The target was a Nudix hydrolase domain-containing protein from Novosphingobium. Its binding site combined a cluster of glutamates, strands bearing glycines and hydrophobic side chains, and loops rich in histidine and arginine.

Target sequence: MPAWFPSSWHRALLRLAHRLRVAWWRWRRVPVPGCMVVARDAQGRVLLVRHSYHHSHAWMLPGGGLARGESPVATAARELAEETGCTLHDAVHFTDHLRDRGGWLNQIALVAGTALGSPRADGRELLDAAFFPVAALPETTSPATREMIALWQDYARQQQQ

Starting sequence of the 63-residue minibinder: LRRALREAWHLLFEYEDDEIDEADVQYYIDIFERADPGNEQVRNDLAALRILRDRLRAARAAQ

A model of the two together, with the target as the first chain:
């Protein structure tokens, strides 16, 4: 048996490995991937929704978490239809947006497209759904929504170059 | 389950801690604890919701 294998060295290596594993685990953020949709009508107005299940009732973009095996464009279309009844056309995944929440990381695929149909609020999930001009968003529009619309505006300007 | 996942996702992304009731967080935790643990979205949402619940409890205790 090798004489160079004393128990004190073995325990020291195990303690080091444990400390490194704990440190690595603390660095890891829980990923919460999702998709948000900048859906516009023929006049270029953006579709916003207000959800019934939160007392703030802020206006926000429609969206949801990414499903396994579903592309951002497919997720955006499905979430838009389920929330509002509108269909999404000419959709493009134009950028990603990250929001660190201090324990988890929202990884948002931003999708833009044309919304067809009249949005419907069912009163159960949504209190309201409506199109707003980008220059005249409701005062109660969430800050995250304002930021994501600004990202779309930047993308649209770049496409004109 | 799909509606609950959408609602929880918006809760985890759109709202600040002072806008969130612990009871609402617990509601989704209870749903997802009974859901399929093989669903990656369920696992991630549940882990994040537990972190949020602990933060809300700590903030209330500090008041």
């Amino acid at each position: 048996m090798p004489a160079w294998f004393p128990s004190s060295w073995h325990r020291a290596l195990l303690r080091l490995a444990h400390r490194l594993r704990v440190a690595w685990w603390r660095w890891r953020r829980v990923p919460v991937p999702g998709c948000m949709v900048v859906a516009r009508d023929a006049q270029g107005r953006v579709l916003l929704v207000r959800h019934s299940y939160h007392h703030s009732h802020a206006w926000m973009l429609p969206g949801g978490g990414l499903a396994r095996g579903e592309s951002p464009v497919a997720t955006a279309a499905r979430e838009l239809a389920e929330e509002t009844g509108c269909t999404l056309h000419d959709a493009v995944h134009f950028t990603d947006h990250l929001r660190d929440r201090g324990g988890w990381l929202n990884q948002i695929a931003l999708v833009a497209g044309t919304a067809l149909g009249s949005p419907r609020a069912d009163g159960r999930e949504l209190l309201d759904a409506a199109f707003f001009p980008v220059a005249a968003l409701p005062e109660t529009t969430s800050p995250a929504t304002r930021e994501m619309i600004a990202l779309w505006q930047d993308y649209a300007r770049q496409q004109q170059q | 389950l799909r509606r609950a996942l959408r609602e929880a996702w918006h809760l985890l992304f759109e709202y600040e801690d002072d806008e969130i009731d612990e009871a609402d967080v617990q509601y989704y935790i209870d749903i997802f604890e009974r859901a399929d643990p093989g669903n990656e979205q369920v696992r991630n949402d549940l882990a994040a919701l537990r972190i949020l619940r602990d933060r809300l409890r700590a903030a209330r205790a500090a008041q």

Every structure and every effect on binding described here was computed, not measured. Each mutant was made from the best design so far, called the parent sequence, and compared with it. All changes were in the binder.

## Mutant 1: Arg6Met and Arg55Phe

Arg6, on the binder's first helix, formed salt bridges with target Glu79, Glu82, Glu83 and Glu125. Arg55, on the third helix, lay against target Trp104 and hydrogen-bonded to the Arg101 backbone. Predicted binding was greatly reduced, and the mutant could not be placed reliably on the target. Removing a positive charge from the glutamate cluster was a plausible cause, though either change could have contributed.

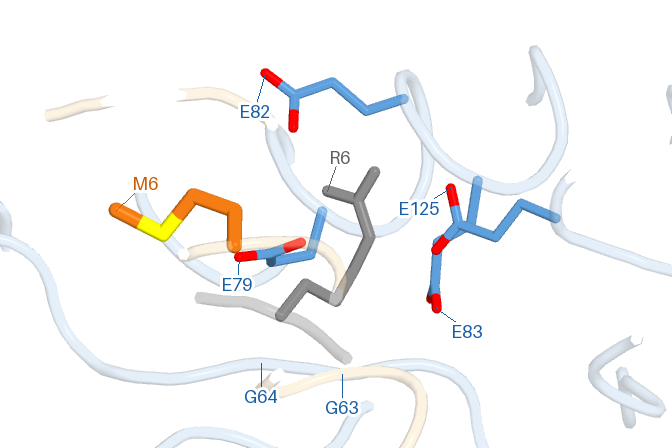
Arg6Met overlaid on the parent's pose near target Glu79, Glu82, Glu83 and Glu125, with the old side chain gray, the new one orange and target residues blue. Each close-up shows one of several predicted models, with close polar atoms joined by dashes; the description keeps to bonds found in a majority of the models.

## Mutant 2: Glu7Asn and Ile20Val

First-helix Glu7 rested on target Tyr53, while Ile20, in the following loop, grazed target His54. Predicted binding was essentially unchanged, and the parent sequence was kept. Asn7 still met the tyrosine and Val20 made no lasting contact, suggesting that the charge at position 7 mattered little.

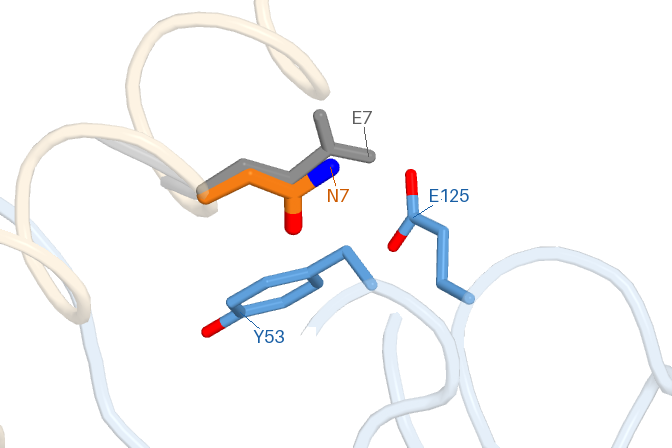
Glu7Asn beside target Tyr53 and Glu125.

## Mutant 3: Leu12Met and Ala47Phe

Leu12, in the first helix, leaned on target Trp104 and made backbone hydrogen bonds to it and to Arg101. Third-helix Ala47 touched target Val30. The modelled interaction got weaker. Both new side chains kept their packing partners, but the backbone bond to target Trp104 disappeared. The longer or bulkier replacements may have nudged the helices out of position.

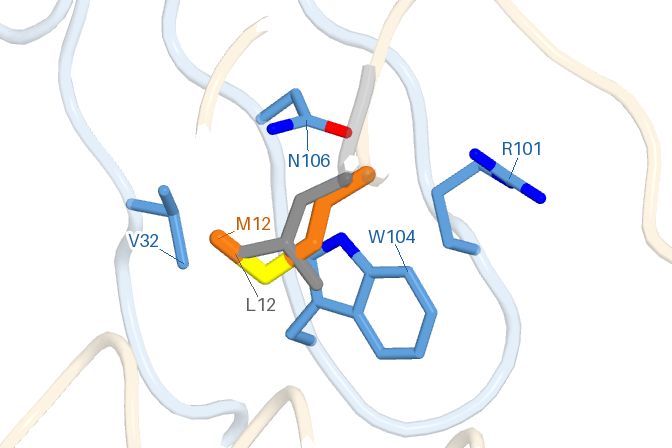
Leu12Met among target Val32, Arg101, Trp104 and Asn106.

## Mutant 4: His10Tyr and Leu52Arg

First-helix His10 touched target Met36, His51 and Gly63, hydrogen-bonding to the glycine's backbone. Third-helix Leu52 sat against target Trp104. Predicted binding improved, and this mutant became the parent sequence.

Tyr10 kept the bond to target Gly63, added bonds to Glu83 and the Leu61 backbone, and reached Met60 and Pro62. Arg52 stayed on the tryptophan, close to the like charge of target Arg101. Tyrosine's longer, hydroxyl-tipped side chain probably suited this partly polar pocket, although the two changes were not tested separately.

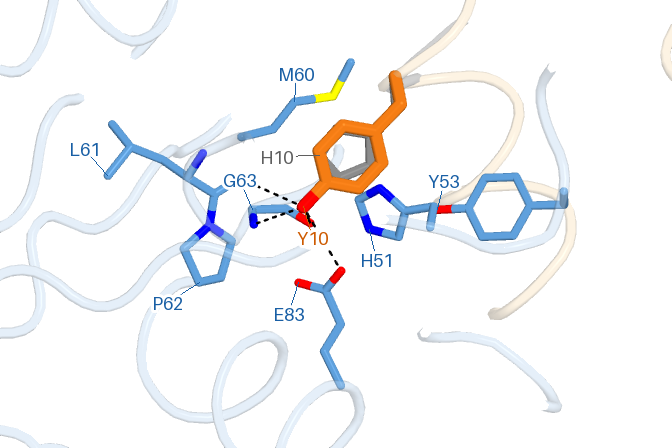
His10Tyr with target His51, Met60, Leu61, Pro62, Gly63 and Glu83.

## Mutant 5: Arg6Leu and Leu12Ile

In the new parent, Arg6 paired with target Glu79, Glu82 and Glu125, and Leu12 still met target Arg101 and Trp104. These changes reduced predicted binding. Leu6 touched target Glu83 but could form no salt bridges, while Ile12 lost the backbone bond to target Trp104. A hydrocarbon side chain was probably a poor partner for the clustered negative charges.

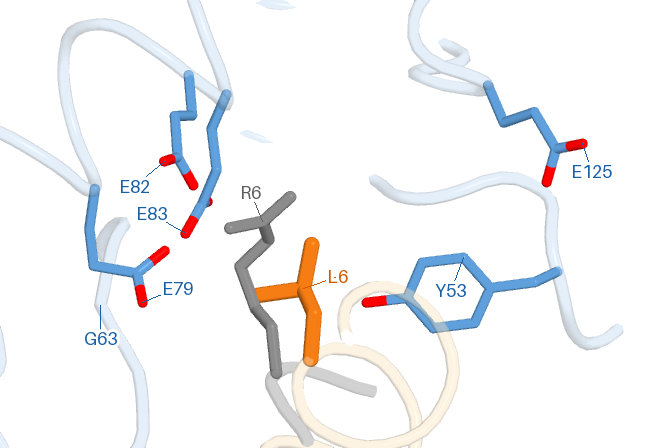
Arg6Leu facing target Glu79, Glu82, Glu83 and Glu125.

## Mutant 6: Leu5Phe and Phe13Ser

Both positions lay in the first helix. Leu5 had no consistent target contact, whereas Phe13 nestled among target Met36, Arg99, Asn106, Ile108, Ala144 and Met148. The modelled interaction got stronger, and both changes were carried forward.

Phe5 made no regular contact either, and Ser13 kept only a backbone hydrogen bond to target Arg99, so the local contacts did not explain the gain. Elsewhere, binder Arg6 regained its salt bridge to target Glu83, and binder Tyr10 picked up target Met36. Perhaps the helix settled more comfortably into the site.

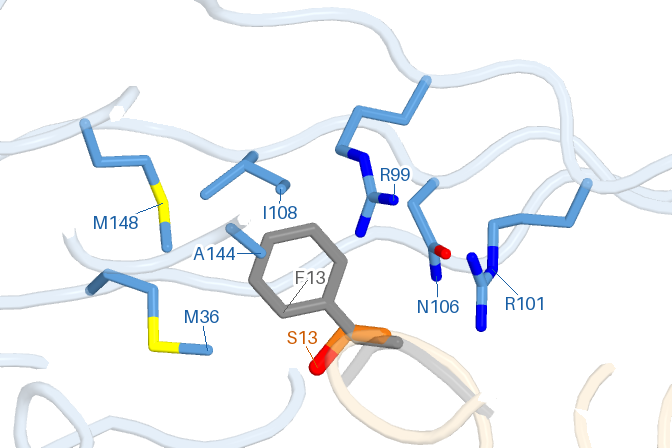
Phe13Ser amid target Met36, Arg99, Asn106, Ile108, Ala144 and Met148.

## Mutant 7: Glu14Phe and Glu16Asp

Glu14, at the end of the first helix, touched target Met36 and Met60 and hydrogen-bonded to Ser142 and Thr145. Loop residue Glu16 formed salt bridges with target Arg99 and Arg101. Predicted binding fell sharply. Phe14 gained hydrophobic contacts but gave up the hydrogen bonds, and the shorter Asp16 paired only with target Arg101. Extra packing apparently could not replace the polar links.

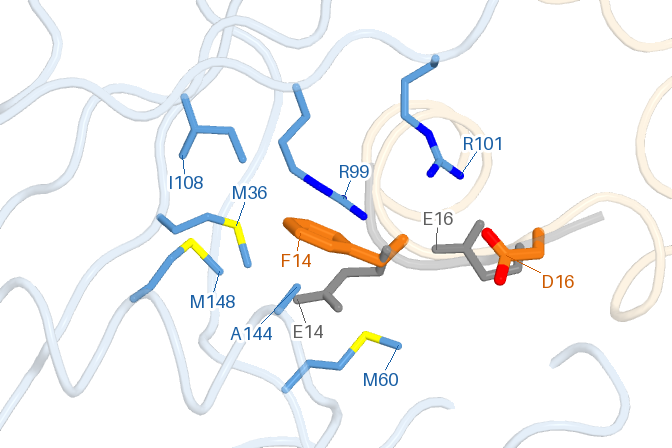
Glu14Phe and Glu16Asp near target Met36, Met60, Arg99, Arg101 and Met148.

## Mutant 8: Glu19Thr and Asp24Gln

Loop residue Glu19 brushed target His55 and Ser56, and second-helix Asp24 only just reached target His54. The result was a weaker modelled interaction. Thr19 gained a backbone hydrogen bond to target His55, and Gln24 bonded to the backbone of target Tyr53. These gains left the decline unexplained, although binder Arg6 did lose its bridge to target Glu83.

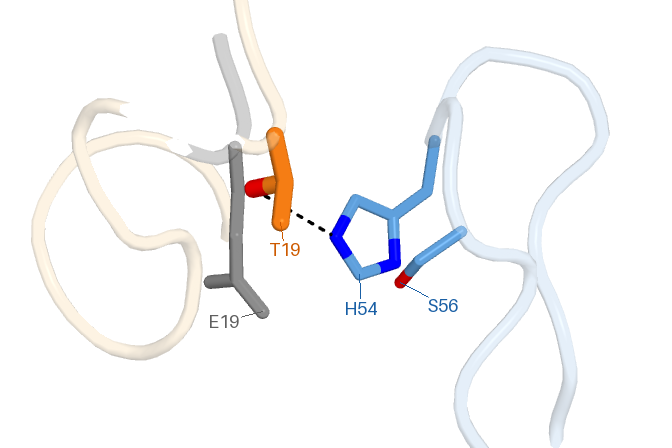
Glu19Thr next to target His54 and Ser56.

## Mutant 9: Leu12Asn and Gln41Leu

Leu12 lay on target Trp104, while third-helix Gln41 skimmed target Gly65, Leu66 and Ala67. Predicted binding was reduced. Asn12 preserved the backbone bonds and the tryptophan contact, and Leu41 settled against target Pro33, Ala67 and Arg68. The contacts offered no clear cause, but a polar amide may have suited the tryptophan ring less well than leucine.

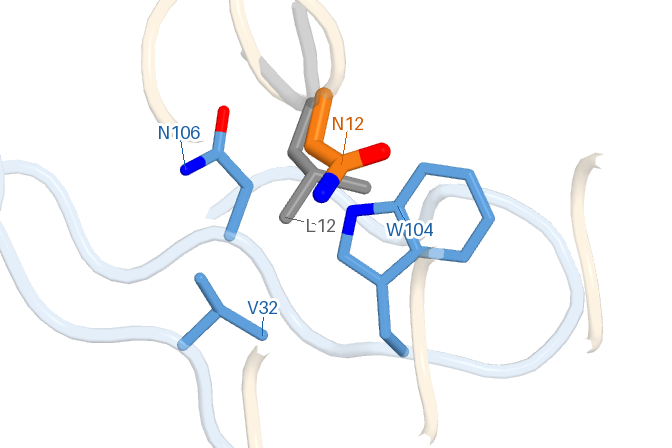
Leu12Asn beside target Val32, Trp104 and Asn106.

## Mutant 10: Arg6Phe and Tyr10Val

Arg6 engaged the target's glutamate cluster, and Tyr10, one helical turn along, hydrogen-bonded to target Leu61, Gly63 and Glu83. The modelled interaction became far weaker, with no dependable binding arrangement. Neither replacement offered a charge or a side-chain hydrogen bond, so the helix probably lost neighboring anchors together.

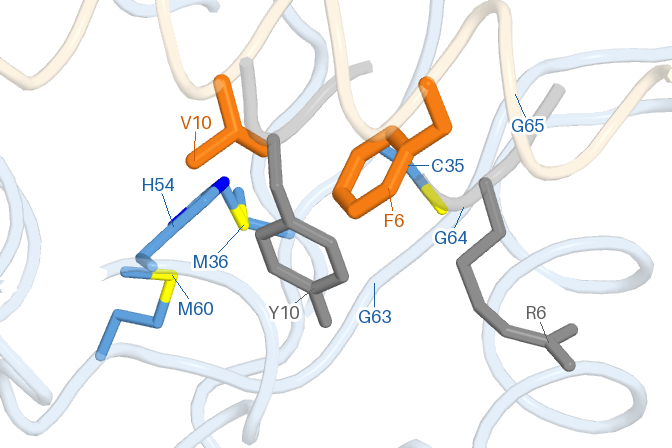
Arg6Phe and Tyr10Val with target Cys35, Met36, His54, Met60 and Gly63.

## Mutant 11: Tyr10Arg and Glu14Ala

Tyr10 fitted among target Met36, His51, Pro62, Gly63 and Glu83, while Glu14 bonded to target Ser142 and Thr145. A large reduction in predicted binding followed. Arg10 kept the bonds to the target backbone and formed a salt bridge with Glu83, but Ala14 touched only target Met60. The new charge pair seemingly did not compensate for losing the ring, the glutamate's bonds, or both.

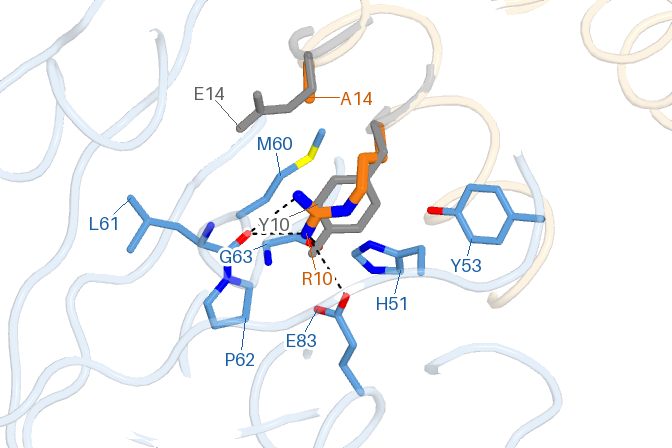
Tyr10Arg and Glu14Ala near target His51, Tyr53, Met60, Leu61 and Glu83.

## Mutant 12: Glu14Phe and Tyr15Gly

Next to Glu14 and its bonds to target Ser142 and Thr145, loop residue Tyr15 rested on target His54 and Met60. Replacing both greatly reduced predicted binding. Phe14 again traded hydrogen bonds for hydrophobic contacts, and Gly15 retained only a backbone bond to target Arg101. Glycine may also have made the loop too flexible.

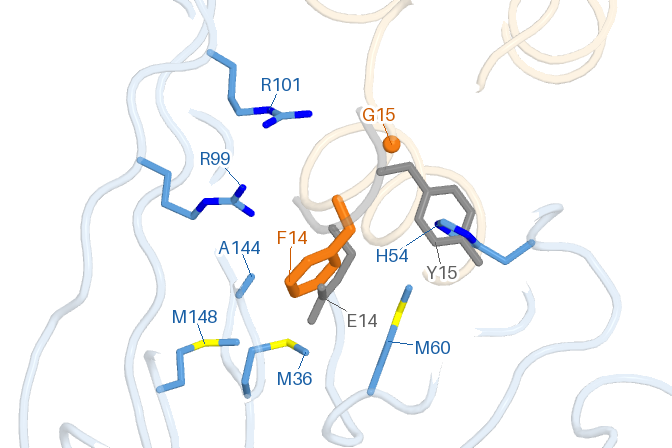
Glu14Phe and Tyr15Gly among target Met36, His54, Met60, Arg101 and Met148.

## Mutant 13: Trp9Phe and Tyr15Gly

First-helix Trp9 spread across target Val32, Pro33, Gly34, Met36, Gly64, Gly65 and Ile108, hydrogen-bonding to the Cys35 backbone. Tyr15 touched target His54 and Met60. The modelled interaction weakened. Phe9 lost the hydrogen bond and no longer reached target Val32 or Pro33, while Gly15 lost the tyrosine's packing. Glycines leave backbone exposed, and tryptophan's broad ring probably covered that surface better.

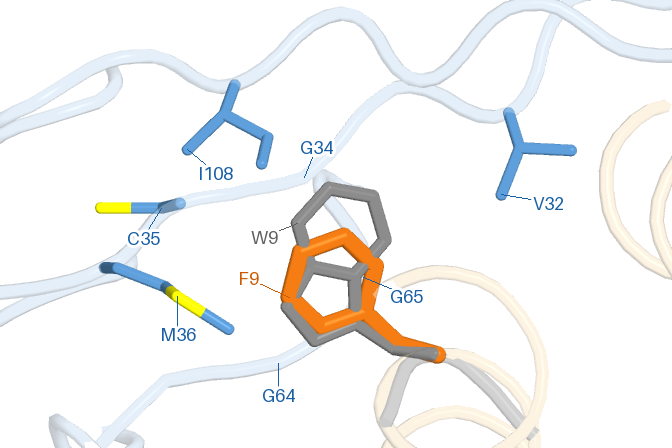
Trp9Phe over target Val32, Gly34, Cys35, Met36, Gly64 and Gly65.

## Mutant 14: Arg6His and Glu14Ile

Arg6 bridged the target's glutamates, and Glu14 bonded to the hydroxyl-bearing target residues Ser142 and Thr145. Predicted binding declined. His6 hydrogen-bonded to target Glu83 and Glu125 without forming salt bridges, and Ile14 made only hydrophobic contacts. Shorter and usually neutral, histidine was likely just a partial substitute for arginine.

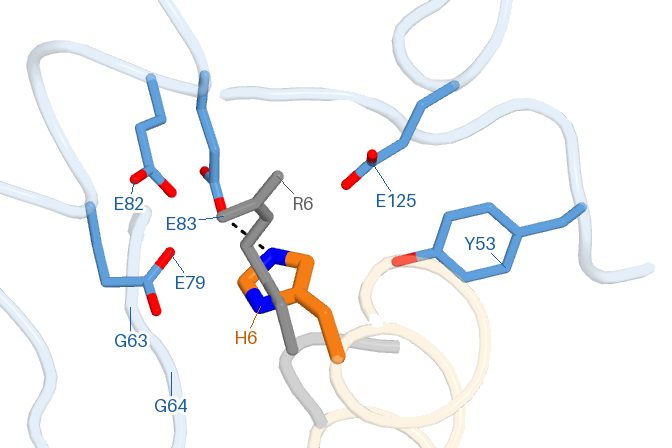
Arg6His facing target Glu79, Glu82, Glu83 and Glu125.

## Mutant 15: Trp9Phe and Tyr15Leu

Trp9 covered the target's glycine-rich strands, and Tyr15 lay against target His54 and Met60. This pair of changes made the modelled interaction much weaker, and the binder's position became uncertain. The only difference from mutant 13 was leucine instead of glycine at position 15, so leucine appeared less well tolerated alongside Phe9. There were no reliable contacts to show why.

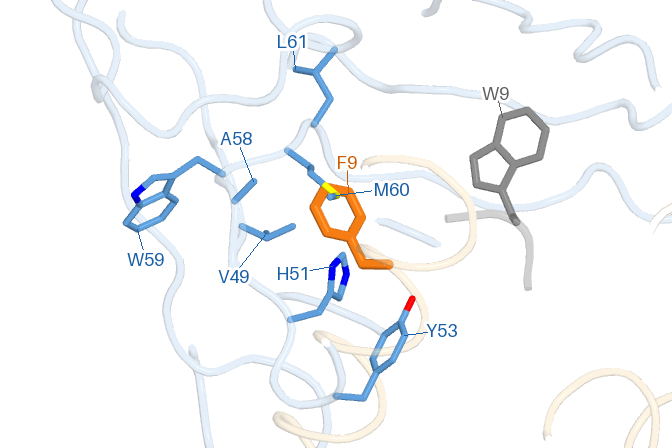
Trp9Phe overlaid on the parent's pose, with target Val49, His51, Tyr53, Trp59 and Met60.

## Mutant 16: Glu14Ser and Asn44Met

Glu14 reached target Met36, Met60, Ser142 and Thr145, while third-helix Asn44 hydrogen-bonded to the backbone of target Pro31. Predicted binding was reduced. Ser14 touched only target Met60, and Met44 lay against target Pro31 and Pro33 without the bond. Although polar, serine was probably too short to reach the glutamate's hydrogen-bonding partners.

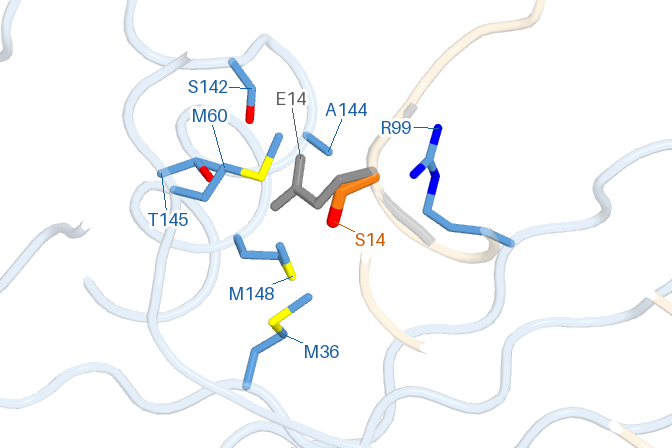
Glu14Ser near target Met36, Met60, Ser142 and Thr145.

## Mutant 17: Arg2Ile and Glu19Ala

Near the start of the first helix, Arg2 formed a salt bridge with target Glu82, close to Arg78. Glu19 had only glancing contact with target His55 and Ser56. The modelled interaction got weaker. Both replacements scarcely met the target, suggesting that the salt bridge had outweighed any repulsion between the arginines.

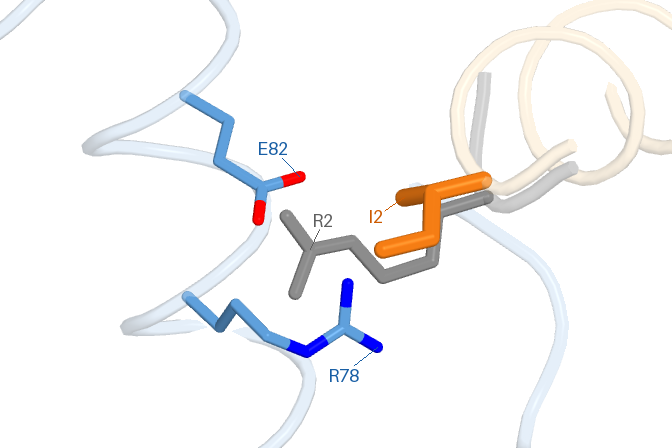
Arg2Ile beside target Arg78 and Glu82.

## Mutant 18: Arg6Gly and Asp45Phe

Arg6 sat within the target's glutamate cluster, while third-helix Asp45 grazed target Val32. Predicted binding dropped steeply. Phe45 made fuller contact with the valine, but Gly6 had no lasting hold on the target. Losing the salt bridges was the likeliest cause, perhaps compounded by glycine's tendency to loosen helices.

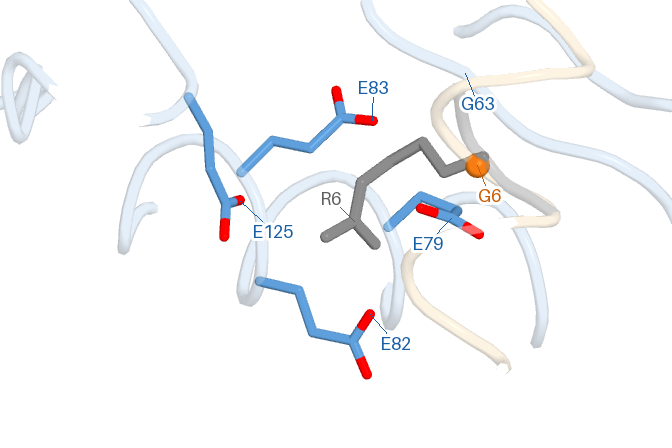
Arg6Gly with target Glu79, Glu82, Glu83 and Glu125.

## Mutant 19: Leu12Trp and Tyr15Trp

Leu12 leaned on target Trp104, and Tyr15 on target His54 and Met60. The modelled interaction was far weaker. Trp12 reached target Val32 but lost the backbone bond to Trp104, and Trp15 exchanged target Met60 for Tyr53. Binder Arg6 and Tyr10 both lost some packing against the glutamates, so the larger rings may have displaced the first helix.

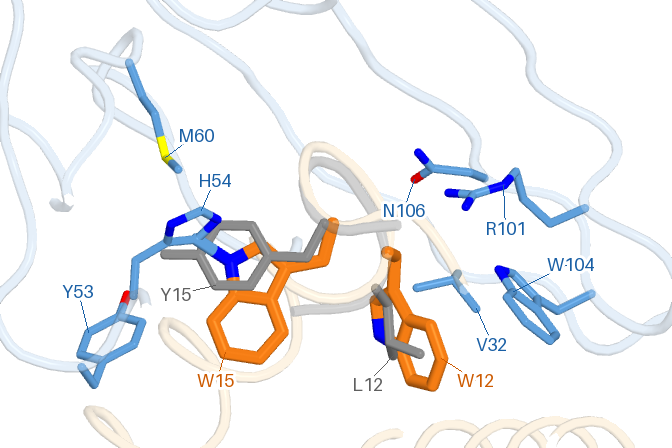
Leu12Trp and Tyr15Trp among target Val32, Tyr53, His54, Met60 and Trp104.

## The final design and what the target favored

The best design was mutant 6, which carried Leu5Phe, His10Tyr, Phe13Ser and Leu52Arg. Its predicted binding was greatly improved over the starting design, and its interface was modelled with confidence.

Final sequence: LRRAFREAWYLLSEYEDDEIDEADVQYYIDIFERADPGNEQVRNDLAALRIRRDRLRAARAAQ

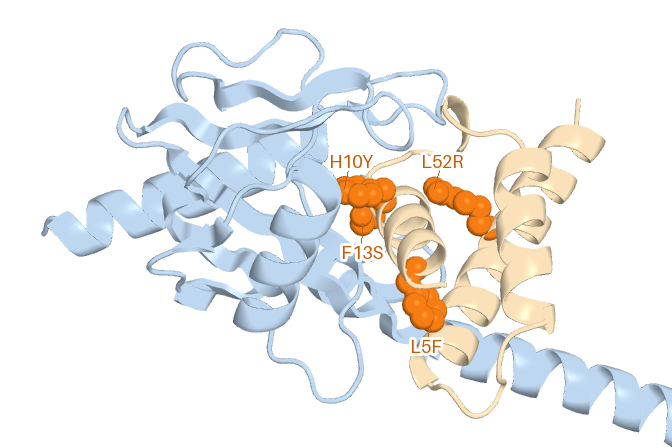
The final complex, with the target pale blue, the binder pale orange and side chains that differ from the start as orange spheres.

The predictions favored an interface carried by the binder's first helix. Arginines at positions 2 and 6 answered the target's glutamates, tryptophan at 9 covered the glycine-rich strands, and tyrosine at 10 combined packing with hydrogen bonds. Glutamate at 14 reached target Ser142 and Thr145. In support, binder Leu12 and the third helix gathered around target Trp104, binder Tyr15 lay on target His54 and Met60, and binder Glu16 paired with target Arg99 and Arg101. A small serine sufficed at position 13, at least alongside Phe5.

Because the changes came in pairs, these individual preferences remained inferences. Still, the predictions disfavored every mutant that replaced binder Arg6, Trp9, Leu12, Glu14 or Tyr15. Above all, they argued against trading well-placed salt bridges and hydrogen bonds for hydrophobic bulk, even when the new side chain touched more of the target.